# Mutating a Helical Minibinder against a BclA C-Terminal Domain

The target was a BclA C-terminal domain-containing protein from Oscillospiraceae.

Target sequence: MALGGSPIPLPNAQVLSPDITANTGNTVFTVATAGTYQISYHVNTTVALLMGTRLVINGVNSIPSTINPVVSTSNFENQIKVTLPANSTITLQLFTTIAGTAILVSGGAGASLTIIRLS

Starting binder, 68 residues: SRARYLYLLRLWRRARRFVRRYARKLRRMKRRGEGSKKEIEKMEKFLSMMRKTLRKLYREVEKAKAAQ

This is the structural model for those sequences.
Amino acid sequence: MALGGSPIPLPNAQVLSPDITANTGNTVFTVATAGTYQISYHVNTTVALLMGTRLVINGVNSIPSTINPVVSTSNFENQIKVTLPANSTITLQLFTTIAGTAILVSGGAGASLTIIRLS
Amino acid sequence: SRARYLYLLRLWRRARRFVRRYARKLRRMKRRGEGSKKEIEKMEKFLSMMRKTLRKLYREVEKAKAAQ
């Protein structure tokens, strides 16, 4: 499977606080409260070719969260701090700039997203 | 630009090397009877997807060469 700019559905086992809601597919997370947030992600693939990862925040690609596509890797991890207005949206995305392919690890959390309000 | 052409060419060469290694690993596993049937099928499908990816990347290399 090779997809450019595709949201990653997060596992259903995530615990959501009242301040954070998710859409049906667990691809878009909304934080109700304005604040400064620490957002961390991990994506584990069986194999990936020419794929990168990033956060899309309020519809805009987050440059500091971005791991640009490289030839191959099986583990993507990054963390950012960002100040967000109320009702901001956050999506974790696998993407490619040219062409790419990846297979997420099955039988466990292939991806995780952690959103913590710091202030 | 010339910088884009050289970048894409280098990326393609490295990606091709990775895909060739993957294909050799798969061939060795099949010869030795290693891995389950499902594992081999997943690897074959992924190899097919990677070869398609290489062709797309090479077309971009050609475009960049022509535009430099």

The target site comprised Thr46, Val47, Leu49, Leu50, Thr101 and Ile103 on strands, and Val71, Ser72, Ile98, Ala99 and Gly100 on loops. Two binder helices faced this largely aliphatic surface, with its scattered hydroxyl groups.

All structures and outcomes described here were computed rather than measured. Each mutant was built from and compared with the baseline, the best design up to that point.

## The surface from target Ser72 to Ile98

The first mutant changed binder Phe18 to Pro, Met50 to Val and Glu60 to Leu. Phe18, on helix 1, had touched target Val47 and Ser72; Met50 and Glu60, on helix 2, had touched target Leu49 and Ile98, respectively. With these mutations, the predicted association deteriorated. No reliable pose emerged. Proline, lacking a backbone NH, may have disrupted helix 1, but its effect was not isolated.

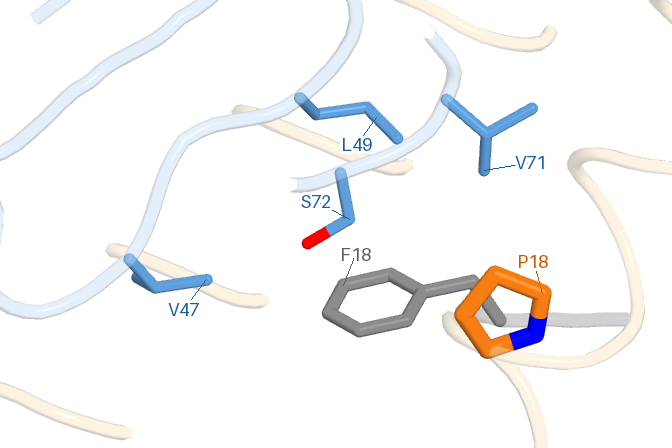
Phe18 to Pro, overlaid on the earlier pose near target Val47 and Ser72, with the old side chain gray, the new one orange and target residues blue. Each close-up shows one of several predicted models, with close polar atoms joined by dashes; the text counts only contacts that most of the models share.

Binder Phe18 to Arg, alone, replaced the same ring beside target Val47 and Ser72. The mutation was predicted to be roughly neutral for binding and was not kept. Arginine lost Val47 but hydrogen-bonded to Ser72, perhaps an even exchange of packing for a polar contact.

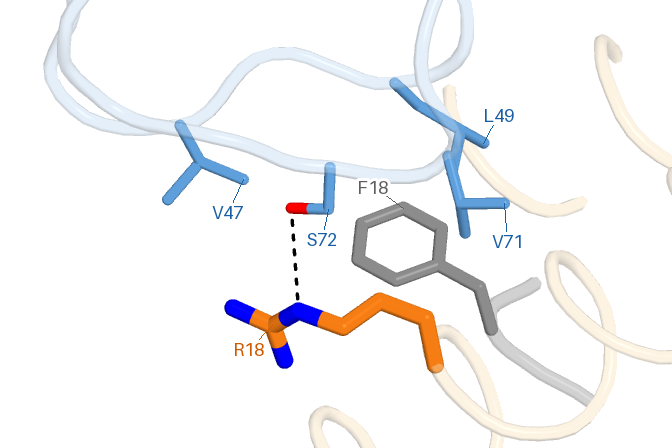
Phe18 to Arg beside target Val47, Leu49, Val71 and Ser72.

Binder Met49 to Asn, Leu57 to Trp and Glu60 to Ile came together on helix 2. Met49 had grazed target Thr101, while the others had rested on target Ile98. Modelled binding was little different, and the baseline stood. Those contacts persisted, and binder Trp57 and Ala15 both reached target Leu50, so additional packing did not guarantee a gain.

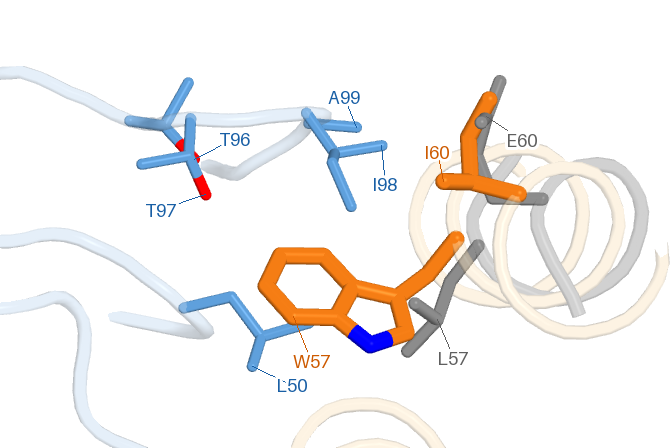
Leu57 to Trp and Glu60 to Ile near target Leu50 and Ile98.

Binder Leu8 to Trp, Met50 to Tyr and Glu60 to Met altered residues that had met target Ile98, Leu49 and Ile98, respectively. Compared with the baseline, this mutant showed a loss of predicted affinity. Its placement was uncertain, possibly because bulky rings fitted poorly where slimmer chains had lain.

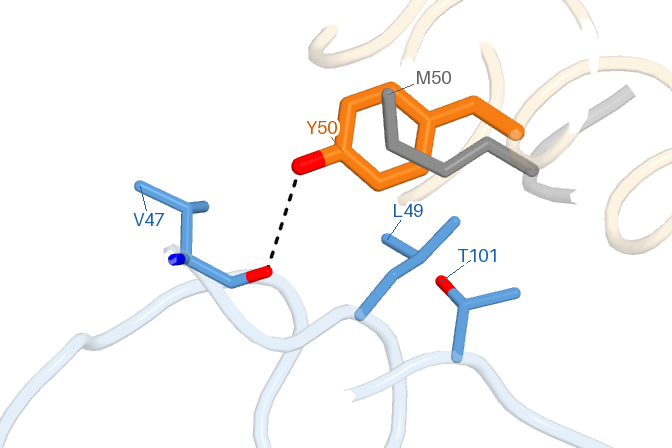
Met50 to Tyr near target Val47, Leu49 and Thr101.

Binder Arg14 to Trp changed a helix 1 residue that had leaned on target Val71. The mutation weakened computed binding and left no dependable pose. A rigid indole may have been unable to follow the path of arginine's flexible chain, or the lost charge may have mattered.

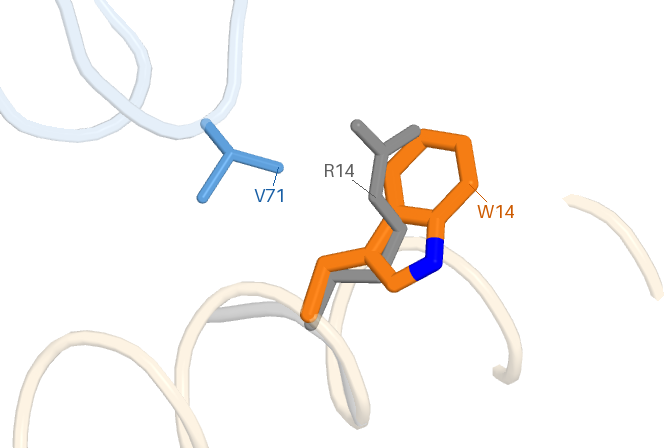
Arg14 to Trp beside target Val71.

## The target strands at Val47 and Thr101

The next mutant changed binder Phe18 to Val, Phe46 to Gln and Glu62 to Lys. Phe18 had touched target Val47 and Ser72, and Phe46, on helix 2, had covered target Val47, Thr101, Ala102 and Ile103. Glu62 had made no lasting contact. The combination was predicted to enhance affinity greatly and became the baseline.

Val18 met target Leu49 and Ser72, while Gln46 retained target Val47 and Ile103. Elsewhere, binder Met49 gained a backbone hydrogen bond to target Thr101, and binder Thr53 bonded to the backbone of target Gly100. Binder Met50 reached target Val47, while binder Leu8 slipped away from target Ile98. Removing two rings plausibly let the helices settle into a better fit, although no single mutation could be credited.

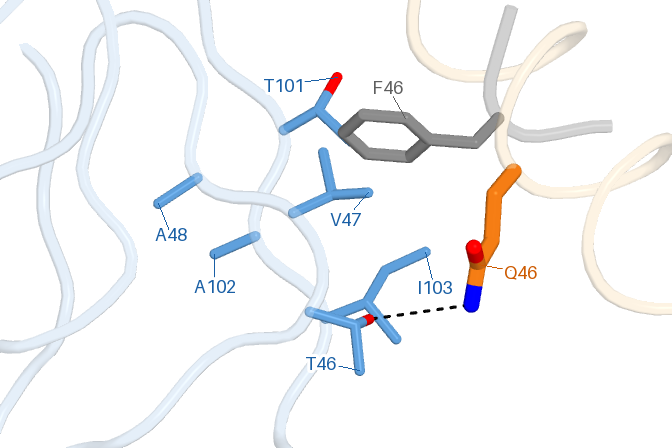
Phe46 to Gln near target Thr46, Val47, Thr101 and Ile103.

Binder Ala15 to Glu, Thr53 to Ser and Glu60 to Arg followed. Ala15 had brushed target Leu49 and Val71, and Glu60 had touched target Ile98. Thr53 had lain against target Leu49, Ala99 and Gly100, hydrogen-bonding to Gly100 and Thr101. With these mutations, the modelled association deteriorated sharply, and no convincing pose remained. Serine kept the hydroxyl but lacked threonine's methyl group; that loss, or a new charge near hydrophobic residues, could have been responsible.

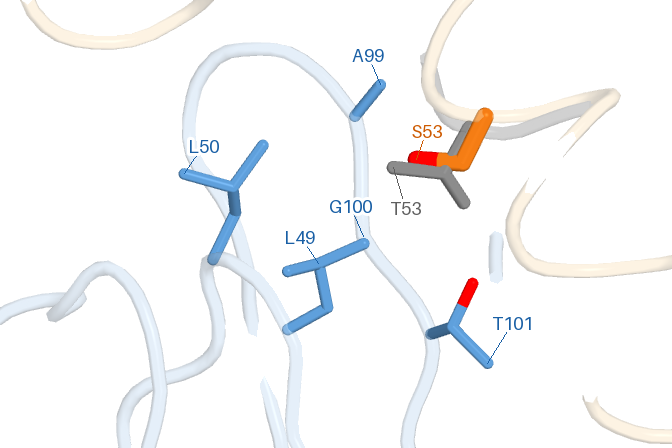
Thr53 to Ser, overlaid on the earlier pose near target Ala99, Gly100 and Thr101.

## The patch around target Leu49 and Leu50

Another mutant changed binder Leu11 to Asn, Val18 to Asn and Lys42 to Glu. Leu11 had contacted target Leu50, Val18 had met target Leu49 and Ser72, and Lys42 had skimmed target Ser106. The set was predicted to be highly unfavorable for binding. The binder could not be placed reliably, perhaps because polar amides made poor partners for the two target leucines.

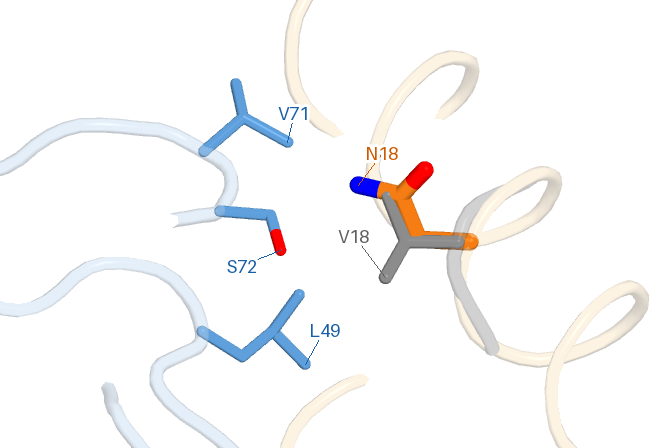
Val18 to Asn, overlaid on the earlier pose near target Leu49, Val71 and Ser72.

Binder Leu8 to Arg, Leu11 to Asp and Leu57 to Val replaced three leucines. Leu11 had touched target Leu50, and the others target Ile98, Leu8 only faintly. The mutations made computed binding weaker. Arg8 met target Ile98, Asp11 met target Leu50 and Val71, and Val57 shifted to target Leu50; binder Val18 lost target Ser72. Stripping water from aspartate's carboxylate against nonpolar neighbors was one likely cost.

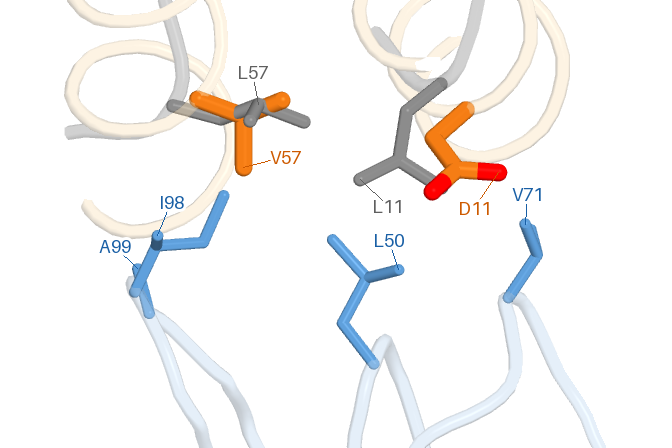
Leu11 to Asp and Leu57 to Val near target Leu50, Val71 and Ile98.

## The target segment from Ala99 to Thr101

Binder Tyr22 to Trp, Met49 to Leu and Lys56 to Trp altered contacts with target Val47, Thr101 and Ala99, respectively. Relative to the baseline, this mutant showed a large loss of predicted affinity. No trustworthy pose was available to explain it, though crowding by two indoles was a possibility.

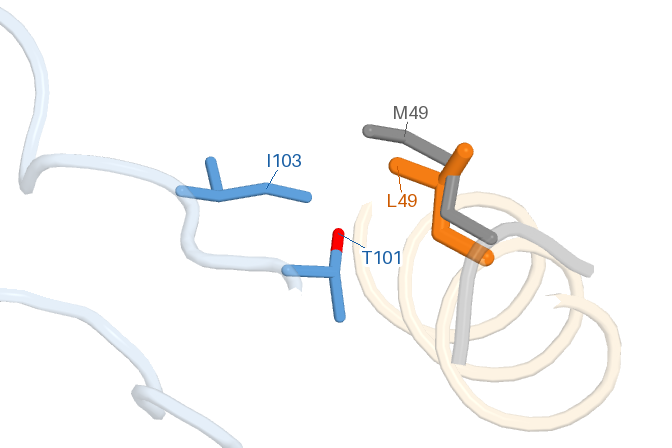
Met49 to Leu beside target Thr101 and Ile103.

Binder Thr53 to Asn changed only the residue that had hydrogen-bonded to both target Gly100 and Thr101. It greatly weakened modelled binding and left the pose unresolved. Asparagine can also form hydrogen bonds, so threonine's shape and reach probably mattered beyond polarity alone.

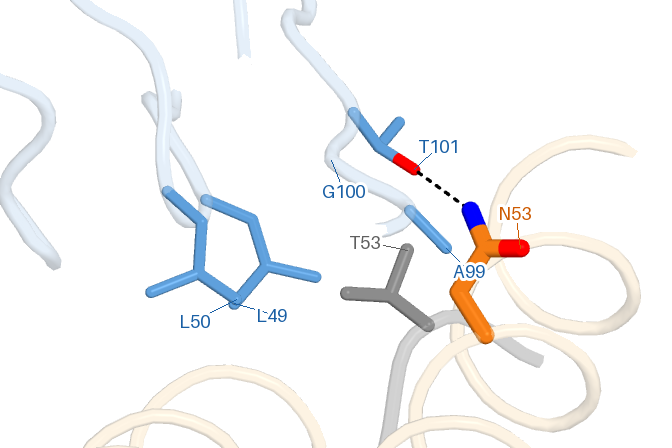
Thr53 to Asn near target Leu49, Gly100 and Thr101.

Binder Thr53 to Met put a longer, nonpolar chain at the same spot beside target Gly100. It was predicted to reduce affinity severely, again without a credible pose. Hydrophobic bulk apparently could not stand in for a compact residue bearing a hydroxyl.

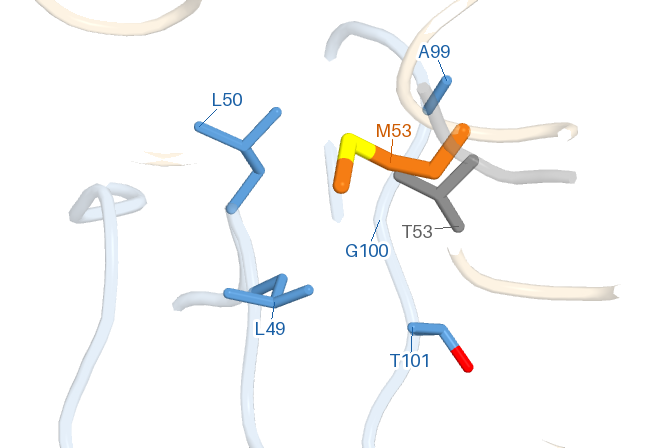
Thr53 to Met near target Leu49, Gly100 and Thr101.

## The middle of binder helix 1

Binder Ala15 to Val enlarged a residue that had scarcely reached target Leu49 and Val71. With this mutation, the predicted association improved, and the mutant became the baseline. Val15 rested against target Leu50, its two extra carbons probably filling space over the hydrophobic patch.

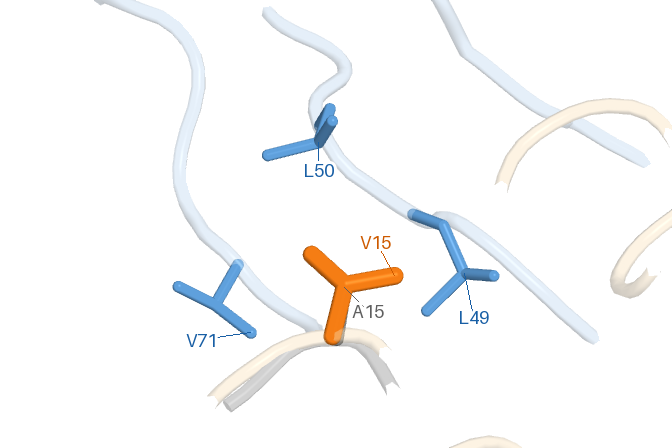
Ala15 to Val near target Leu49, Leu50 and Val71.

Binder Val18 to Arg, Ser48 to Ala and Met49 to Ala came next. Val18 had touched target Leu49 and Ser72, Met49 had engaged target Thr101 and Ile103, and Ser48 had lacked a regular partner. The combination was computed to be very unfavorable for binding. Arg18 kept only target Ser72, Ala49 hardly reached target Thr101, and the hydrogen bonds from binder positions 49 and 53 disappeared. Arginine had been tolerated at 18 before those bonds were all in place, suggesting that their loss mattered, whichever mutation caused it.

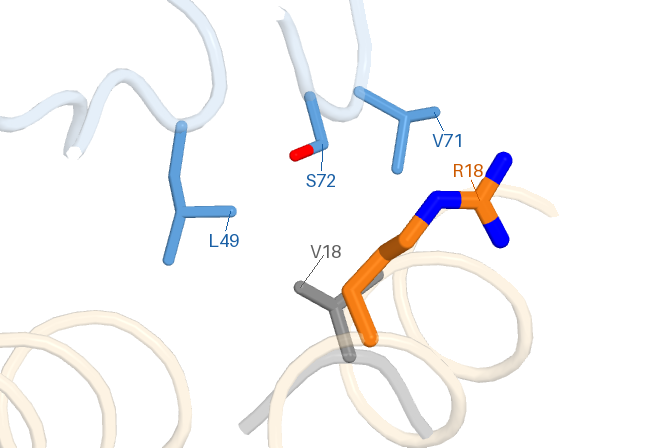
Val18 to Arg near target Leu49, Val71 and Ser72.

## Binder helix 2 against target Thr46 and Gly100

A further mutant changed binder Tyr22 to His, Gln46 to Glu and Lys62 back to Glu. Gln46 had by then hydrogen-bonded to target Thr46 while touching Val47 and Ile103; the other two had no persistent contacts in this baseline. The mutations made predicted binding stronger and were all carried forward. Glu46 kept the same partners, and His22 grazed target Val47. A carboxylate might have accepted the hydrogen bond more strongly, but the contacts did not explain the gain.

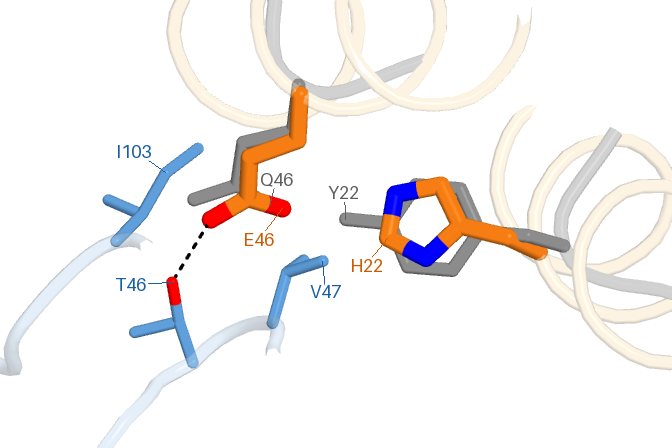
Gln46 to Glu and Tyr22 to His near target Thr46, Val47 and Ile103.

Binder Arg14 to Leu, Glu46 to Asn and Thr53 to Ile altered, respectively, the contact with target Val71, the bond to target Thr46 and the bonds to target Gly100 and Thr101. Against the baseline, this mutant showed a steep loss of computed affinity. All three new residues still touched the target, and binder Val15 gained target Leu49. However, those hydrogen bonds vanished, along with the backbone bond from binder Met49. Packing apparently could not compensate.

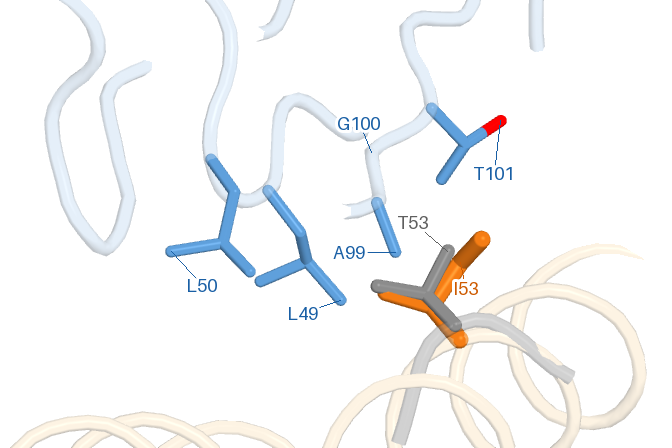
Thr53 to Ile near target Leu49, Gly100 and Thr101.

## The whole interface

The best design carried Ala15 to Val, Phe18 to Val, Tyr22 to His and Phe46 to Glu. Its interface was confidently modelled, and it was predicted to bind far better than the starting binder.

Final binder: SRARYLYLLRLWRRVRRVVRRHARKLRRMKRRGEGSKKEIEKMEKELSMMRKTLRKLYREVEKAKAAQ

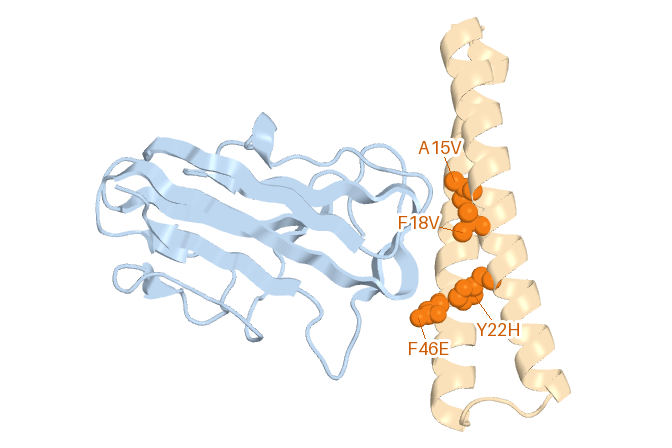
The final complex, with the target pale blue, the binder pale orange and side chains that differ from the start as orange spheres.

On binder helix 1, the predictions favored aliphatic residues, Leu11, Val15 and Val18, over target Leu49 and Leu50, with flexible Arg14 beside target Val71. On helix 2, they favored Thr53 most clearly, hydrogen-bonded to target Gly100 and Thr101. Around it, the preferred design placed polar Glu46 against target Thr46, Met49 along target Thr101 and Ile103, and Met50 over target Val47 and Leu49. The long chains of binder Lys56 and Glu60 covered target Ala99 and Ile98.

The predictions argued against replacing binder Thr53 or putting tryptophan at position 14. Less certainly, because the mutations came in groups, they disfavored polar or acidic residues at binder positions 11 and 15, proline or asparagine at 18, and aromatic bulk at 50 and 56. Overall, they favored modest hydrophobic side chains that left the hydrogen bonds of helix 2 intact.